One aspartate stands out at this site: it sits on a helix, ringed by side chains from an antibody's heavy chain. It belongs to our target, a ribbon-helix-helix antitoxin protein from Neisseriaceae, and our binder is an antibody Fv. Every structure and binding outcome here is computed, not measured.

Here is the target: MSKRTSITERLKKSRNRQTRLNFAHEWADRWEDEYVTLIERLKRAVAAQDDGRIAELFGDLGGLNRPKFAALHNVIDELDTPTRELED

And here is our starting design: VH: QVQLVQSGAEVKKPGASVKVSCKASGYTFTDRLRHWVRQAPGQGLEWMGYINLNRGYAKYAQNFQDRVTMTRDTSISTAYMELSRLRSDDTAVYYCARGPTKSGGQFVMGYWGQGTTVTVSS VL: DIVMSQSPSSLSASVGDRVTITCKSSQSIYDSDSDKNYLAWYQQKPGKSPKLLIYWANTLQSGVPDRFSGSGSGTDFTLTISSLQPEDFATYYCQQSYGDITFGQGTKLEIK

In silico complex, binder last:
């Protein structure tokens, strides 16, 4: 079972605002890494003119973007402070 | 090319703090994370945490959570790691590191600073 | 934390030998969503910073000779040097990034 796709489940298990913000920050850092990786794979598939691979990677990118963007935006909206620093 | 240059060696007494700097140079469009890793004499590598240079968020390893602070100054491309309440077993070489030049792989360390020796002795 | 255990702790080999070093994680570091094993290998020579050899278990870092290769999945991983060279004397570390980063304890490779 992958821990890297379950931000919504982690957020449901804690009501502490700073803990939820920390989850969102770490999730965003790891999501950005996966996103960049998919973009690099797509660039290589386009250069190779591999239409089947291109279609597959667009599907992967869409699946990555929709639920993870929604989860990130929900956390940010709930906390009112999407760029808030760690509290004392 | 990509280069991480760290501040010089430090000698400290127990109870003091140390702040190590890590200045980046070269072309680094995709570099978002700076990792810190230490190595005690004759020992292996120990990850201390990372800082996201864009957002300023830092994640610390459990063992360092209460003593380490990671910051950055983006205007001079420099990351900092401060370790407080030093004790003799904090004697180590401290490294900063970042991902490979290619996009992706932000949680592997493709480029390393030269290391900063911190000696803690009474 | 995910514990990484390397084997052997040290070994001696001759130039030209095939060398293998193993790394076992205390839990799976394979992620089915990304189809990656979050395992990297590093080489460190005395007095020097570590050097990345392999990441994602089997992806060779740019500039690393192709005599280095990585294999394995889940919990069991292997670094292979197909024909040992004198410059390969070093200590080797595995590293996982599935969770908070941890390193193996290292394997010291000595050239006879």

Binder residues carry H: or L: for heavy or light chain, and unprefixed residues are the target's. Numbering is sequential along each chain.

Our aspartate is Asp29. At the outset, H:Tyr50 and H:Asn52 hydrogen-bond to it, H:Arg55 forms a salt bridge with it, and H:Phe107 rests against it.

We begin in CDR-L1, with arginine in place of L:Asp35 and isoleucine in place of L:Lys36. With these mutations, predicted binding is far stronger than at the start. The aspartate had no stable partner, whereas the arginine pairs with Asp60, and the isoleucine removes a positive charge beside Arg41. Better charge matching plausibly explains the gain, even though H:Arg55 loses its bonds to His25 and Asp29. This becomes the current lead.

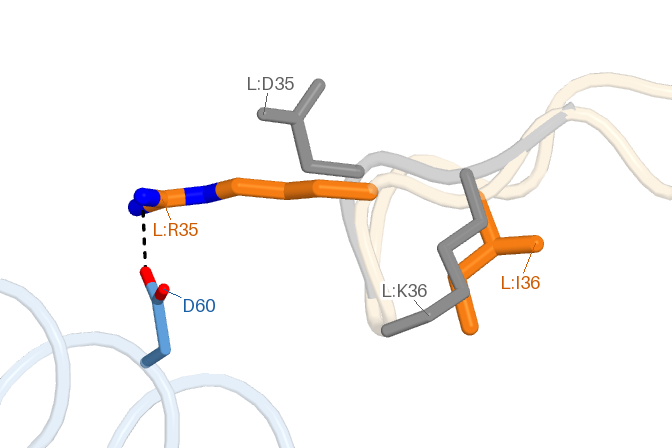
Arginine at L:35 and isoleucine at L:36 (orange), with the old side chains (gray) overlaid on the new pose and the target's Asp60 in blue. Only one of the repeated predictions is pictured each time, with dashes for its possible hydrogen bonds; the text follows the consensus of the predictions, so the two can differ.

Round two brings threonine in place of H:Ser103, proline in place of H:Gly104 and asparagine in place of H:Gln106. These are predicted to make a looser binder than the current lead. The asparagine keeps a backbone hydrogen bond to Asp33 but no longer lies against it, and H:Gly105 loses its own bond there. Perhaps proline restricts this CDR-H3 loop. We discard the set.

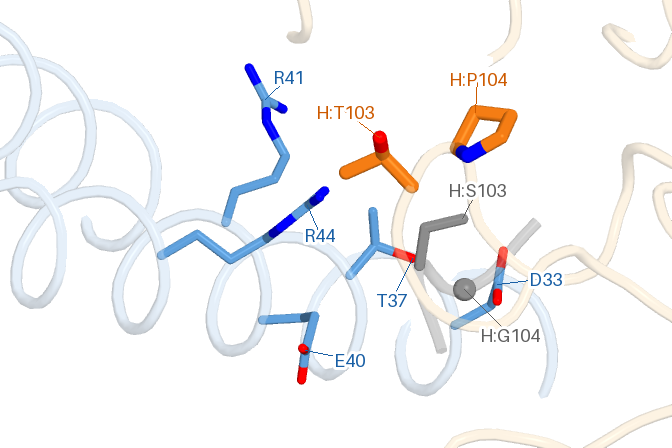
Threonine at H:103 and proline at H:104, with Asp33, Thr37 and Glu40.

Next come asparagine in place of H:Arg32 and glutamate in place of H:Phe107. The modelled complex holds far less tightly than the current lead, and no reliable pose emerges. The arginine paired with Glu32, and the phenylalanine lay against Asp29 and Arg30. A glutamate so near Asp29 would probably be repelled.

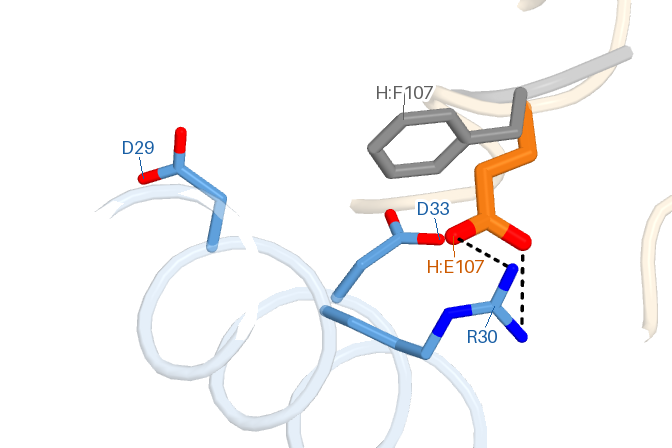
Glutamate at H:107, with Asp29, Arg30 and Asp33.

With tyrosine in place of H:Gly104 and serine in place of L:Tyr38, predicted binding is stronger than for the current lead. Where glycine only grazed the helix, tyrosine covers Val36 and Glu40 and hydrogen-bonds to Arg44. The serine gives up only marginal contacts, and H:Arg55 recovers its bonds. The new ring is a tempting explanation, but the mutations arrive together, and we keep both.

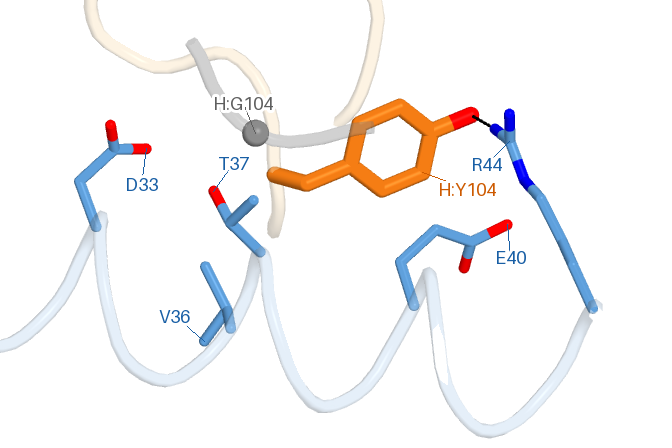
Tyrosine at H:104, with Val36, Glu40 and Arg44.

Round five tries glutamine in place of H:Tyr50, tyrosine in place of H:Ser103 and glutamate in place of L:Arg35. The expected result is a far looser binder, with no trustworthy pose. From the old contacts, we can suspect the loss of the tyrosine's hold on Asp29, and an acid facing Asp60 where a salt bridge stood.

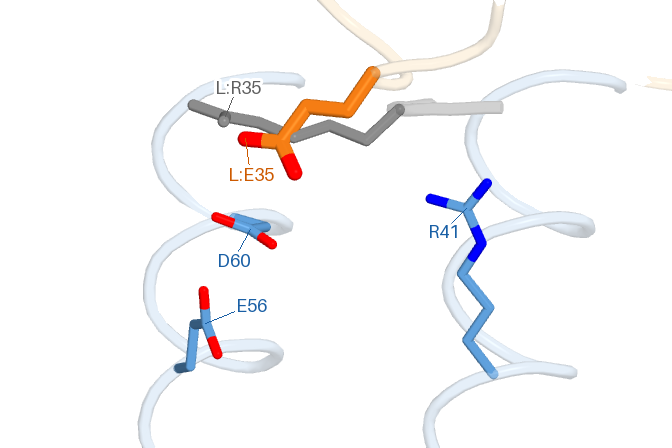
Glutamate at L:35, with Arg41, Glu56 and Asp60.

Now take leucine in place of H:Ser103, glutamine in place of L:Ile36 and arginine in place of L:Gly99. This complex is computed to bind far less tightly than the current lead. Leucine gains contact with Glu40, but glutamine gives up the packing that isoleucine has by now found on Thr37 and Arg41. The arginine loses glycine's backbone hydrogen bond to Arg30, and may be unwelcome beside that positive charge.

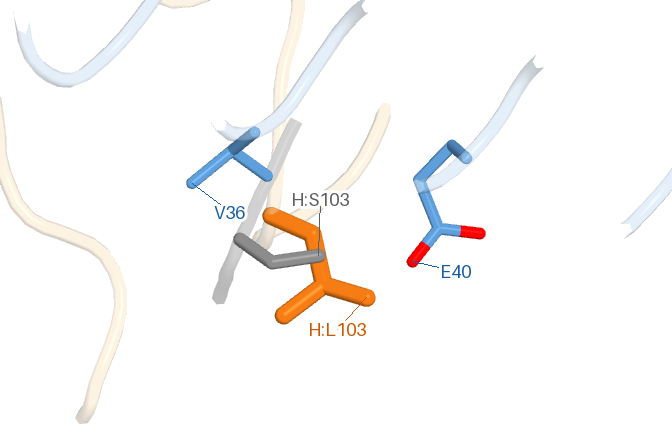
Leucine at H:103, with Val36 and Glu40.

With tyrosine in place of H:Asn52, asparagine in place of H:Arg55 and threonine in place of L:Ser97, predicted binding is far weaker. The new arrangement is uncertain. Both heavy-chain mutations replace partners of Asp29, so they may dismantle the polar cluster around it.

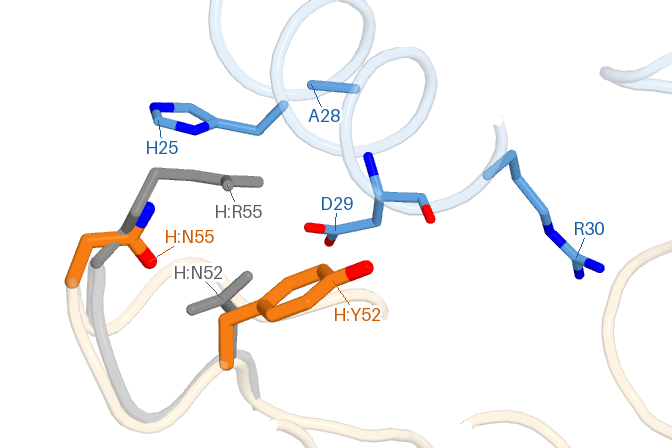
Tyrosine at H:52 and asparagine at H:55, overlaid on the earlier pose with His25 and Asp29.

Round eight puts threonine in place of L:Ser97 and histidine in place of L:Tyr98. Together they are predicted to make a far looser binder. Threonine preserves the backbone bond to Arg30. Histidine makes a backbone bond to Arg4 but lacks tyrosine's packing against Lys3 and Arg4. That loss may matter, though these modest contact changes hardly explain so large a drop.

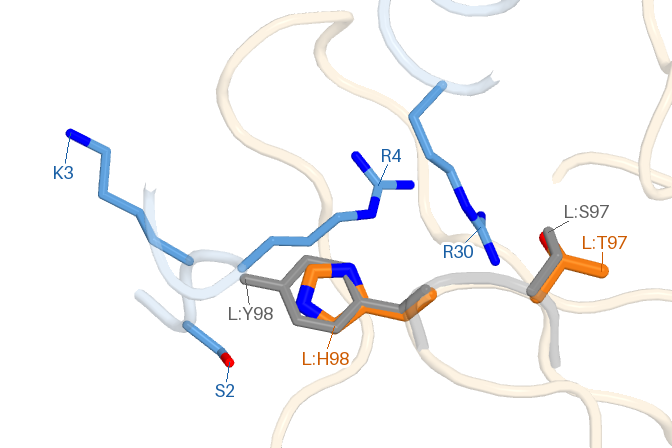
Threonine at L:97 and histidine at L:98, with Lys3, Arg4 and Arg30.

We then pair glutamate in place of H:Phe107 with glutamine in place of L:Ile36. The modelled complex is far less tight than the current lead, and its geometry is unresolved. Both mutations turn hydrophobic packing residues polar, and the glutamate would presumably face Asp29 and Asp33.

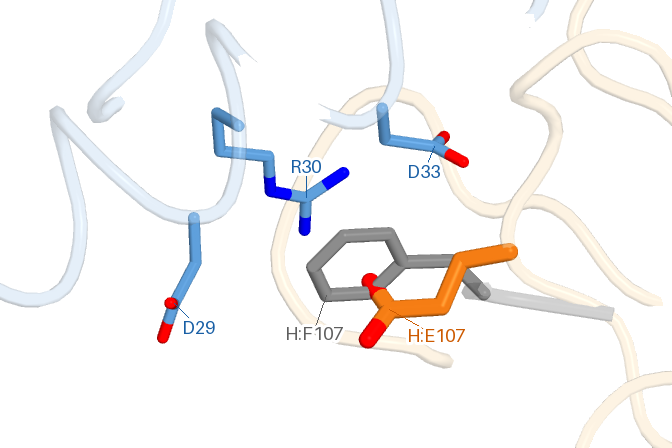
Glutamate at H:107, overlaid on the earlier pose with Asp29, Arg30 and Asp33.

With glycine in place of H:Tyr104 and aspartate in place of L:Arg35, both the original residues, predicted binding is weaker than for the current lead. Glycine surrenders the ring's packing and its bond to Arg44. The aspartate finds a salt bridge with Arg53, but sits near Glu56 and Asp60, whose repulsion may offset it.

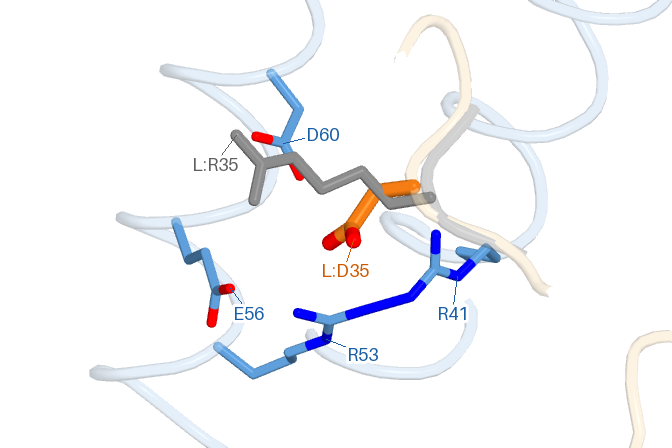
Aspartate at L:35, with Arg53, Glu56 and Asp60.

Round eleven has serine in place of H:Arg55, leucine in place of L:Ile36 and valine in place of L:Tyr98. These are expected to loosen binding greatly, and they yield no dependable pose. Serine is probably too short to reach His25 and Asp29, and valine may not cover Lys3 and Arg4 as the ring does.

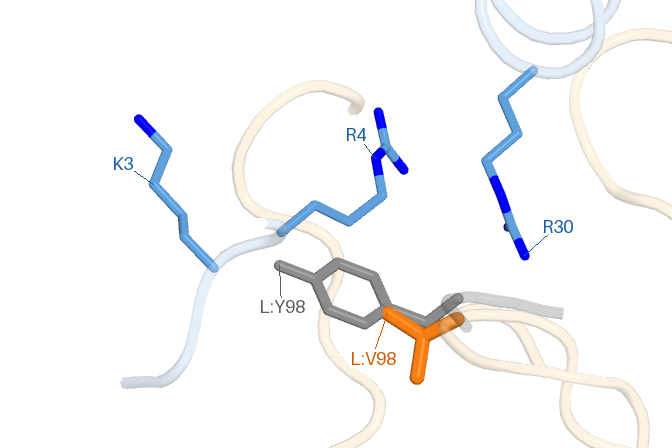
Valine at L:98, with Lys3, Arg4 and Arg30.

Next are glutamine in place of H:Tyr104 and lysine in place of L:Asp33. This complex is predicted to bind about as tightly as the current lead, which we retain. Glutamine merely brushes Arg44. Lysine stays against Leu64 and loses the salt bridge to Lys68, but removes an acid from beside Glu34. That relief may balance the losses, or the tyrosine may matter less than its contacts suggest.

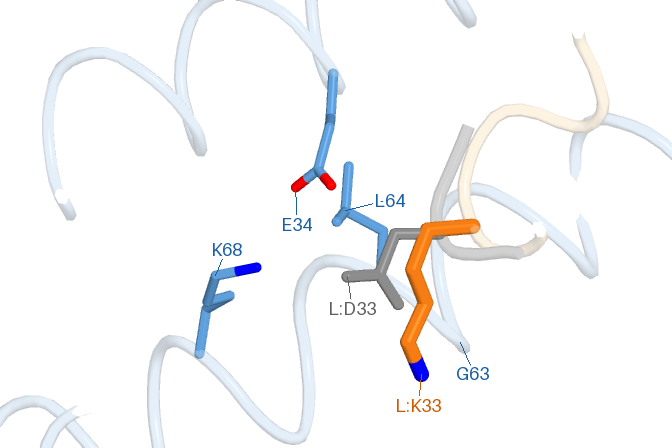
Lysine at L:33, with Glu34, Leu64 and Lys68.

With lysine in place of H:Arg55 and leucine in place of H:Tyr104, computed binding is weaker. Lysine keeps the salt bridge to Asp29 but drops the hydrogen bonds to His25. Leucine still meets Glu40 but lets go of Val36 and Arg44. Preserving charge or hydrophobicity seems to reproduce only part of what these residues do.

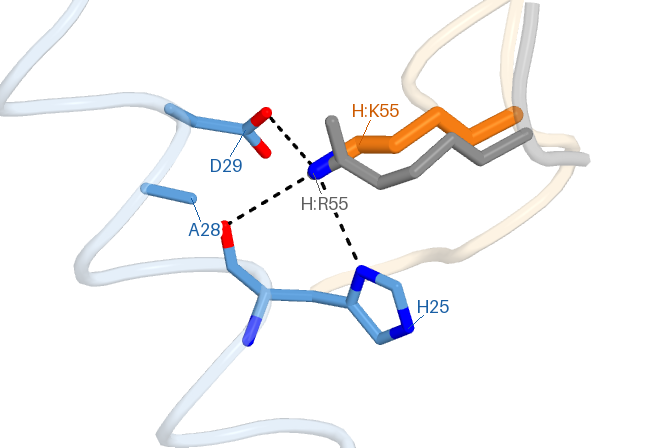
Lysine at H:55, with His25, Ala28 and Asp29.

Round fourteen introduces serine in place of H:Phe29, threonine in place of H:Ser103 and aspartate in place of L:Ser32. These are predicted to make a tighter binder, and all three go forward. The aspartate gives a previously unengaged position a salt bridge to Lys3. That is the most visible gain, since H:29 has no lasting target contact and threonine only skims Val36, but we cannot apportion the credit.

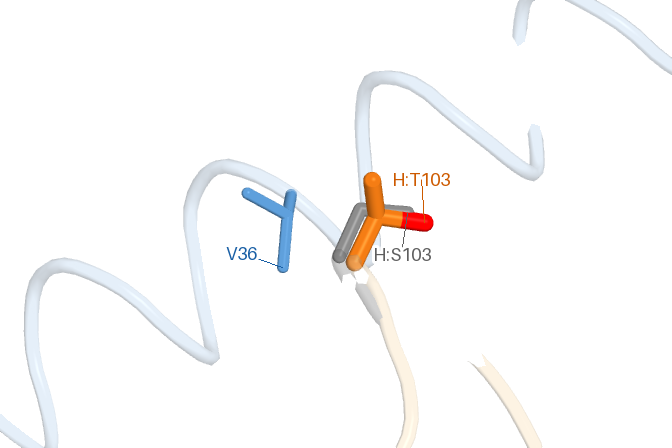
Threonine at H:103, with Val36.

Now consider serine in place of H:Arg55 and arginine in place of L:Ser34. The modelled complex binds less tightly than the current lead. The new arginine pairs with Asp33 and hydrogen-bonds to Thr37, but approaches the positive Arg4. Meanwhile, H:55 loses His25 and Asp29, and L:Asp33 loses Lys68. The losses apparently outweigh the gains.

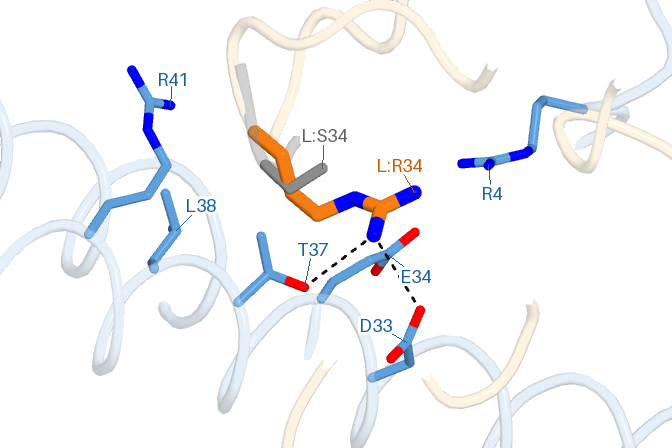
Arginine at L:34, with Arg4, Asp33 and Thr37.

With threonine in place of H:Arg55, tyrosine in place of L:Ser38 and serine in place of L:Tyr98, predicted binding is far weaker. Threonine disengages from His25 and Asp29, and the restored tyrosine scarcely reaches the target. Serine keeps a backbone bond to Arg4 but lacks the ring's packing and side-chain hydrogen bond, so separate anchors probably weaken at once.

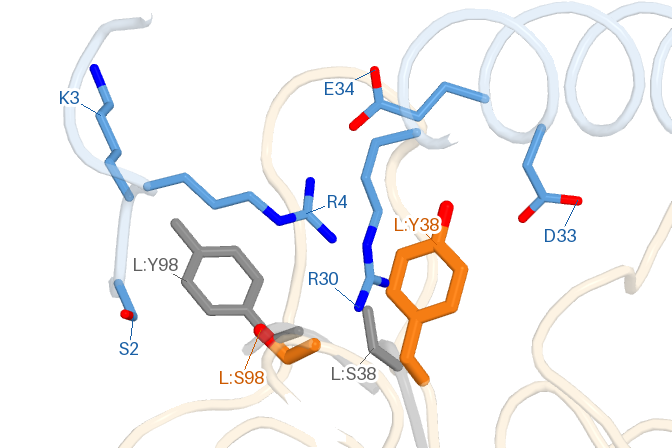
Serine at L:98 and tyrosine at L:38, with Arg4, Asp33 and Glu34.

Our best design is therefore the one from round fourteen, predicted to bind far more strongly than the start, with a confidently modelled interface. It carries H:Ser29, H:Thr103, H:Tyr104, L:Asp32, L:Arg35, L:Ile36 and L:Ser38.

Here is its sequence: VH: QVQLVQSGAEVKKPGASVKVSCKASGYTSTDRLRHWVRQAPGQGLEWMGYINLNRGYAKYAQNFQDRVTMTRDTSISTAYMELSRLRSDDTAVYYCARGPTKTYGQFVMGYWGQGTTVTVSS VL: DIVMSQSPSSLSASVGDRVTITCKSSQSIYDDDSRINSLAWYQQKPGKSPKLLIYWANTLQSGVPDRFSGSGSGTDFTLTISSLQPEDFATYYCQQSYGDITFGQGTKLEIK

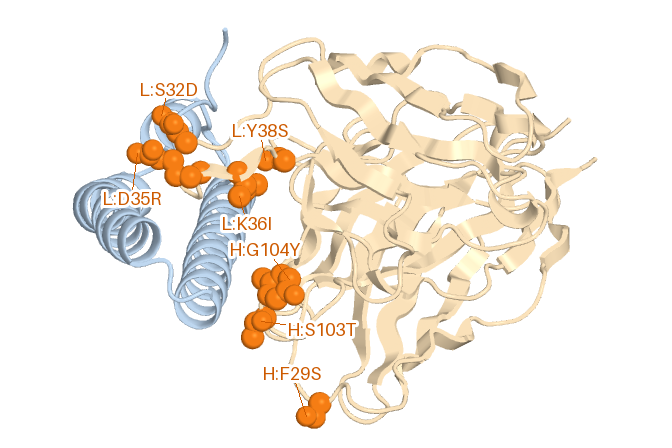
The final complex, with the target pale blue, the binder pale orange and the mutated side chains as orange spheres.

So what does this target want? Our mutations all come in groups, so each assignment is an inference. Around Asp29 and His25, the predictions favor hydrogen-bond donors: H:Tyr50, H:Asn52 and H:Arg55, where every variant lacking the arginine fares worse. They favor aromatic rings at H:107, over Asp29, Arg30 and Asp33, and at L:98, against Arg4. Tyrosine also suits H:104, though one variant does about as well without it.

Along CDR-L1, they favor matching the local chemistry: an acid at L:32 for Lys3, arginine at L:35 for Asp60, and hydrophobic isoleucine at L:36 against Thr37 and Arg41. They disfavor acids at H:107 or L:35, arginine at L:99 beside Arg30, and new contacts bought at the expense of the cluster around Asp29.